Mutating a minibinder against a bacterial DUF2958 domain-containing protein

Target sequence: MKTDLNMQKNNDSRAEQGSSTARTQECATKTNRLITSELQKRLADYPLYSQDGKHKDALCIAVFYLGNIRWYIMEGQQEGNDFTLYGIVTGLQETEYGYQSVTEMESITYDASEYGLGTLRIEQDKDFKPCTLAEIEDAELQAFLSRLYDKD

Starting binder: MSLKEAVRALRELYREFKREYGIPEDDRDAYRLFSAYVEATGGAGLSPEVREVFARYPRSPSAALALAQ

Co-folded model of the target and the binder:
Amino acid sequence: MKTDLNMQKNNDSRAEQGSSTARTQECATKTNRLITSELQKRLADYPLYSQDGKHKDALCIAVFYLGNIRWYIMEGQQEGNDFTLYGIVTGLQETEYGYQSVTEMESITYDASEYGLGTLRIEQDKDFKPCTLAEIEDAELQAFLSRLYDKD
Amino acid sequence: MSLKEAVRALRELYREFKREYGIPEDDRDAYRLFSAYVEATGGAGLSPEVREVFARYPRSPSAALALAQ
């Protein structure tokens, strides 16, 4: 028994999906603001499970962000009409591994009007260059990795 | 409860599930197991708002943290 969340503004991404089928290279980039053709090419060598067991040595391929939240993406692959990512999220209060649907991520907007910022969306850090998880300068991430993988 | 609170509550339940069943934090199948557990219990003990977040973001509950910001 399931209930739908009342998401007033976040459904716009569905219309964008439908418009992309006719133009393979540019439509894929346009319909997936977060999964650009460049990122998809990088992830072709890092399908889901491909970095299992690498722990801190796993390569981070891309970073997404919204405010202080960061998604450090290590793996990804196409699954049906969507793209599934795997990585670590930091920010707010918790750090954890998780899967992400690009379609679901694209649908997320945050109304920051009360702070004078308008509507925010999850964005890809275009200046990020792939490096290992151990090399990322994020104290929450490093504390999480140390807790899991460093012995007492 | 607010949407923000519902997202955080869902994430806390997932962390508690892993802890209770001794599932490593980097286990690749942990969320699928959690999802199956919630579905098998019919969402028992979840508020309507938490059930709705689970239904809306079945594959990216961590991305829904943006709504909690």

All structures here were modeled, so every effect on binding is a prediction rather than a measurement.

The first variant combined L3I, E25K and L67F and, per the model, probably lowered affinity sharply. Binder loop residue E25 had formed a salt bridge with target R147, whereas lysine paired with target E94 instead. In helix 4, F67 lost the leucine's contact with target I108, and position 3 stayed off the interface. The charge reversal was a plausible cost, but was not tested alone.

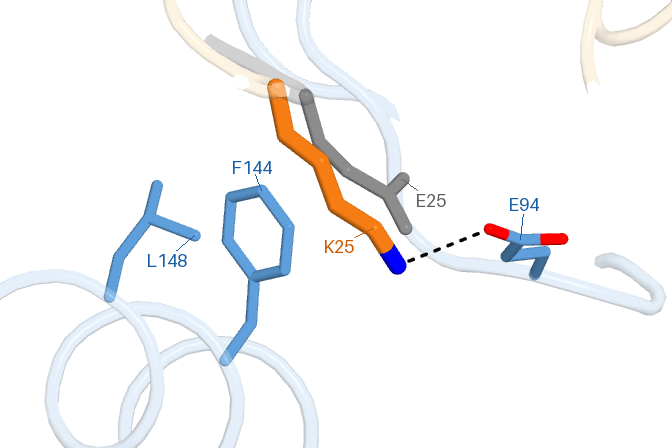
E25K near target E94, F144 and L148, with the old binder overlaid on the new pose, the old side chain gray, the new one orange and target residues blue. Here and below, any dashes link polar atoms that lie close in one sampled model; some don't hold up in repeat predictions, and the text doesn't count them.

Predicted binding by the L67W variant trailed that of the parent, still the starting binder. Tryptophan kept the contact with target I108, but binder A63 and Q69 lost their packing against target W71 and L92, respectively. A large ring may have hindered the seating of helix 4.

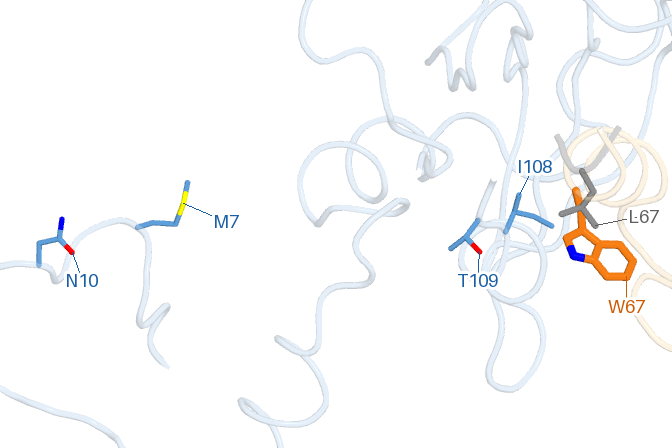
L67W with target M7, N10, I108 and T109.

In silico, E39Y lowered affinity substantially. Neither side chain at this helix 2 position held a contact with the target. Elsewhere, hydrogen bonds appeared, while binder R15 lost its salt bridge to target E96 and binder A63 left target W71. These scattered changes did not explain so large a drop.

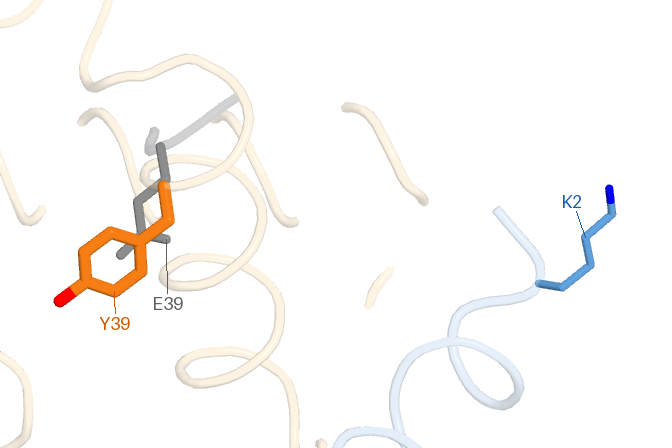
E39Y with target K2.

The computed outcome for E25D, R28W and R51I together was a large loss, with no reliable binding pose. In the parent, binder loop residue R28 had formed salt bridges with target D52 and E75 and rested against target Y49 and Y86. Tryptophan could not supply that charge, and the shorter D25 might not have reached target R147. Binder R51, in helix 3, had made no lasting contact. Losing R28 was a likely cause, though not an isolated one.

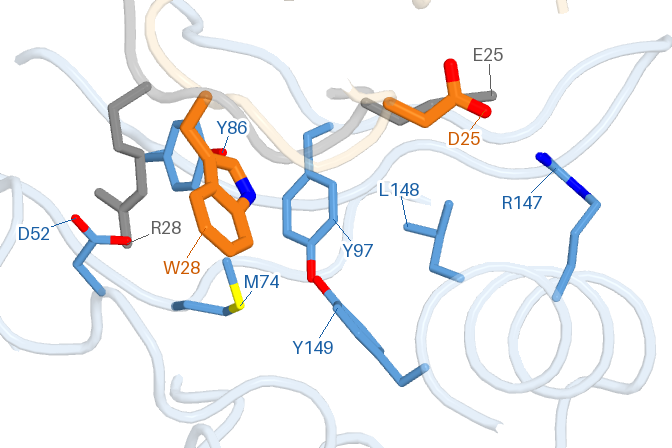
R28W and E25D, overlaid on the parent's pose, near target D52, Y86, Y97, R147 and L148.

Y31W left the design a stronger binder in the prediction, and this variant became the parent. Neither ring at this helix 2 position engaged the target. Binder R11 gained a salt bridge to target E94 and binder P58 settled against target E104, while other contacts dropped out. Any benefit was presumably indirect, perhaps through packing within the binder.

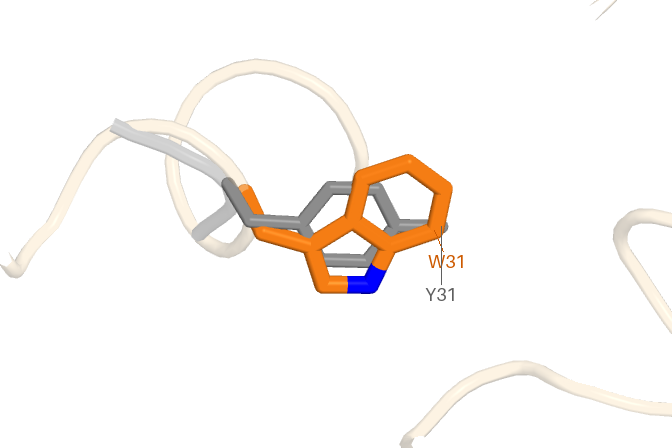
Y31W, with no target residue close enough to draw.

Introducing Q69M greatly lowered the modeled affinity. The binder's C-terminal glutamine had lain against target I69, L92 and Y110, with a backbone hydrogen bond to Y110. Methionine kept the packing on I69 and Y110 but lost the bond and the L92 contact. Binder L65 also lost contacts, suggesting that the end of helix 4 sat less well despite the added hydrophobicity.

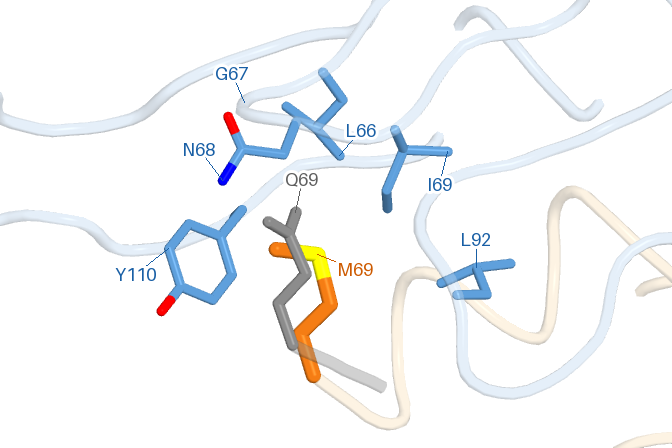
Q69M with target I69, L92 and Y110.

Per the model, A63Q probably reduced affinity. The alanine in helix 4 had only grazed the target. Glutamine pressed against target Q100, M105 and I108, but the pose moved, and the binder's Y57–R59 loop lost contacts with target E104 and I108. The longer side chain appeared to gain its contacts at the loop's expense.

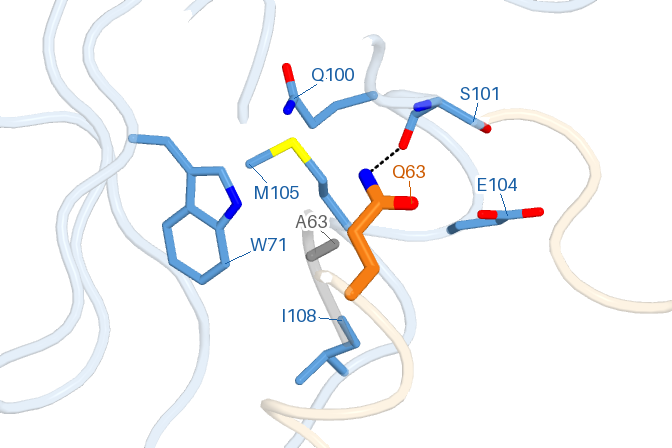
A63Q with target W71, Q100, E104, M105 and I108.

Predicted binding by the K4R variant surpassed that of the parent, and the mutation was kept alongside Y31W. This helix 1 position retained its positive charge and stayed clear of the target. Binder A63 regained packing against target W71, while binder S60 and S62 lost contacts with target Q100. The contacts offered no clear reason for the gain.

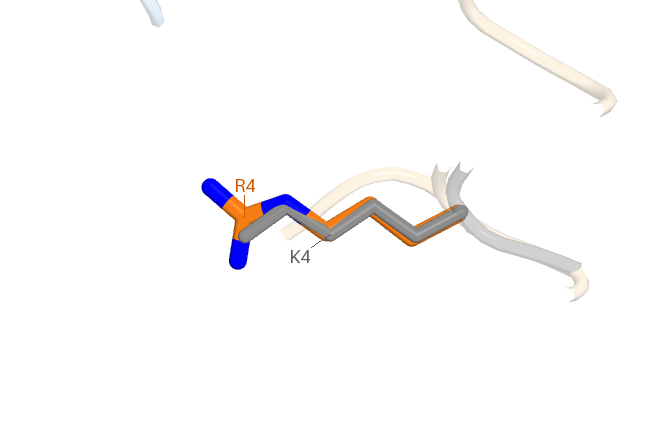
K4R, with no target residue close enough to draw.

In silico, V7I weakened binding considerably. Neither residue at this helix 1 position made a lasting target contact, and the only interface loss was binder L65 against target I69. The extra carbon may have disturbed the binder's own packing, but the contacts could not establish that.

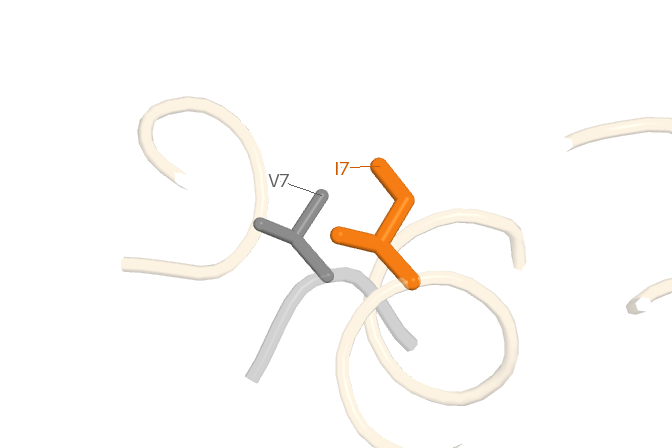
V7I, with no target residue close enough to draw.

For V7I combined with the loop mutations P24E and L46F, the computed outcome was a large loss. None of the three positions engaged the target before or after. Binder L65 again left target I69, and binder Y57 left target I108. Since V7I had been costly alone, the result said little about the other two mutations.

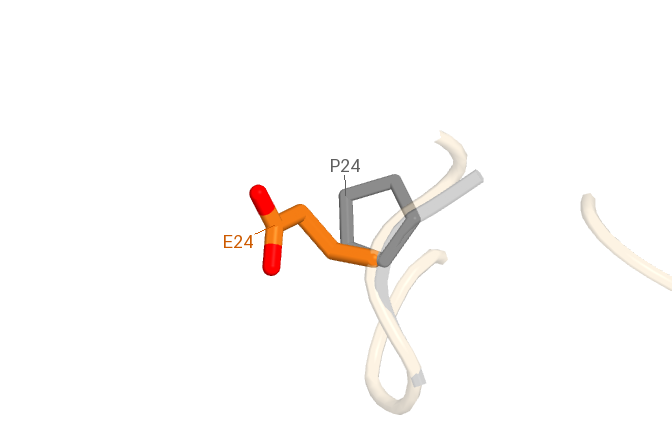
P24E, with no target residue close enough to draw.

R28L, Y57G and S62Y together left a much weaker predicted binder that the model could not place reliably. Leucine removed the charge that had paired with target D52 and E75, and glycine removed the loop's ring from target I108. Tyrosine put bulk in helix 4 where serine had fitted against target V89, G98 and Q100. Any of these could have contributed.

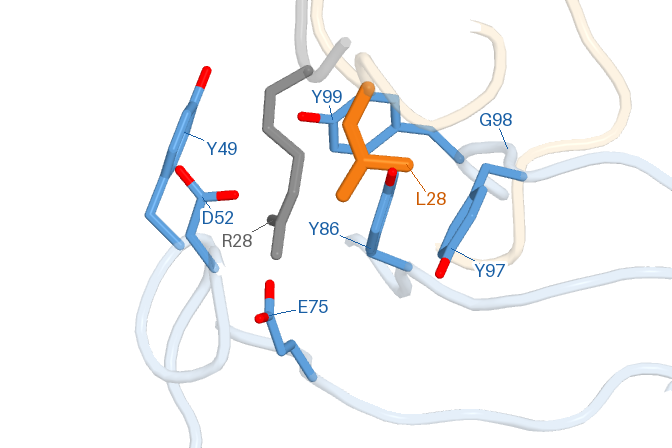
R28L, overlaid on the parent's pose, near target Y49, D52, E75 and Y86.

Introducing P24E, G45D and P61L raised the modeled affinity, and all three were carried forward. The two loop positions, 24 and 45, made no steady target contact. At the start of helix 4, proline had brushed target Y99, while leucine brushed target E96. The pose shifted: binder R11 traded its salt bridge with target E94 for packing there and gained a hydrogen bond to the backbone of target L92. Binder R15 also packed against E94. Helix 1 may have been seated better, but no single mutation could be credited.

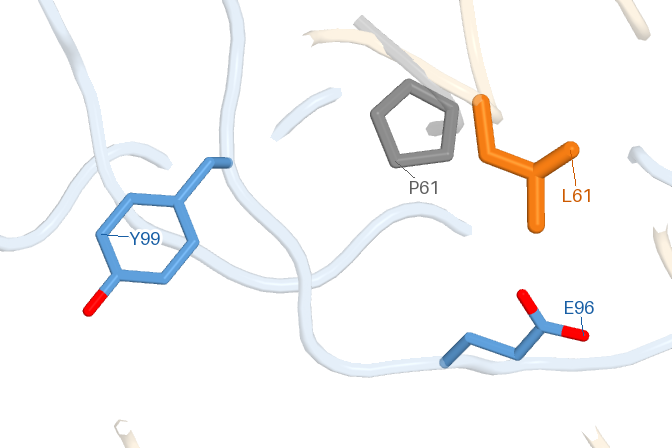
P61L with target E96 and Y99.

Per the model, R8D, R11V and A63V together probably cut affinity severely, and no dependable pose emerged. In helix 1, binder R8 had held no target contact, but R11 had bonded to the backbone of target L92 and E94 and paired with target E96. A valine side chain could do neither. The other valine added a branch where alanine had met target I108. The individual costs remained unresolved.

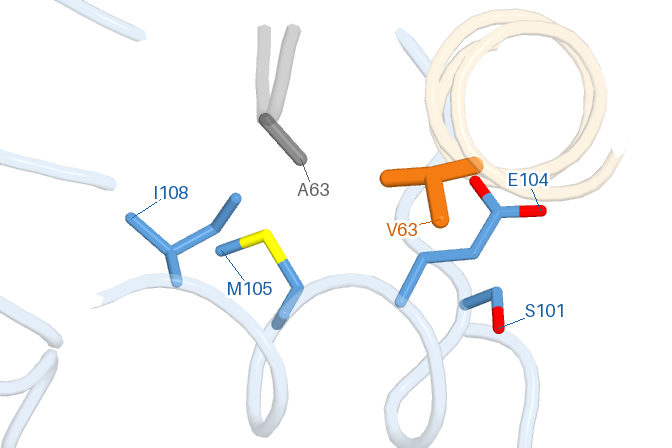
A63V, overlaid on the parent's pose, near target S101, E104, M105 and I108.

Predicted binding by the D26Y variant fell short of the parent's. The loop aspartate had packed against target Y97 and Y149 and hydrogen-bonded to Y149. Tyrosine spread across target E96, Y97, F144 and L148 but lost Y149, and binder R11 lost its hydrogen bonds to the target backbone. The broader packing apparently did not repay those polar contacts.

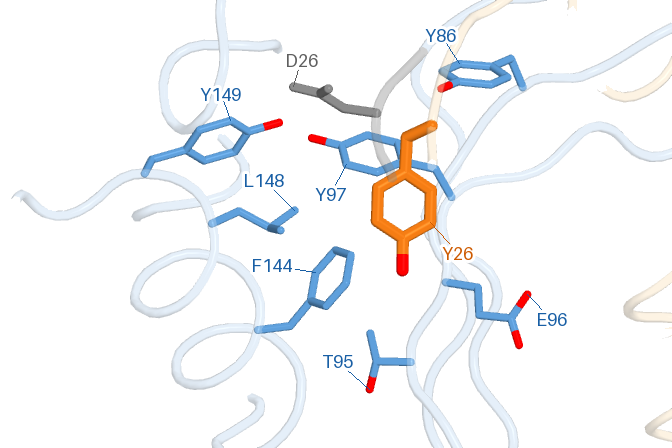
D26Y with target E96, Y97, F144, L148 and Y149.

In silico, R56F caused a steep drop in affinity and left the pose uncertain. This helix 3 arginine had made only glancing contact with target E104. Its charge may have suited that acidic neighborhood, but so slight a contact did not account for the size of the effect.

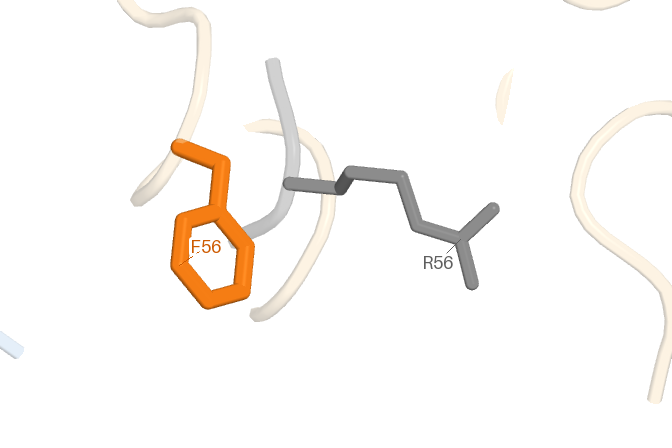
R56F, with no target residue close enough to draw.

The computed outcome for R56K, A66L and Q69L together was a loss. Lysine kept the positive charge and the glancing contact with target E104. The new leucine at binder position 66, in helix 4, extended alanine's packing on target W71 to target L66 and I108. The terminal leucine met target Y110 but lost target L92, as methionine had, and binder R11 and R15 lost contacts with target E94. The three effects could not be separated.

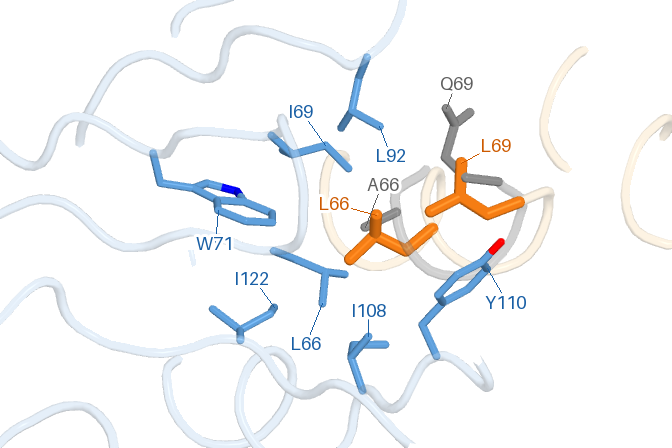
A66L and Q69L with target L66, W71, L92, I108 and Y110.

The best design carried K4R, P24E, Y31W, G45D and P61L, and was predicted to bind far better than the starting binder, with a well-defined interface.

Final binder: MSLREAVRALRELYREFKREYGIEEDDRDAWRLFSAYVEATGGADLSPEVREVFARYPRSLSAALALAQ

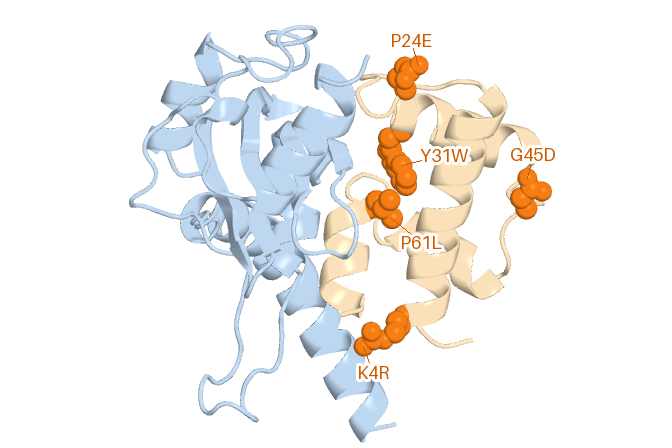
The final complex, with the target pale blue, the binder pale orange and the side chains that differ from the start as orange spheres.

The predictions favored keeping a largely polar, charge-matched interface. Arginines carried much of it: binder R11 and R15 at target E94 and E96, R28 at target D52 and E75, and R59 at target E79 and D82. Acidic binder residues complemented them, with E25 at target R147, D26 at target Y149 and D29 at target Y49. Binder Y57 and S60 held the target surface around E104 and I108. Along helix 4, the modeled fit used small residues at 62, 63 and 66 against target W71, V89 and I108, with L65 and Q69 against target L92. Several of these preferences rested only on contacts or combined mutations.

The predictions disfavored extra bulk at binder positions 63 and 67, an aromatic ring at 26 or 56, and a hydrophobic replacement for Q69. The predicted gains all came from positions with little or no target contact, but such positions were not automatically safe, as V7I and E39Y showed.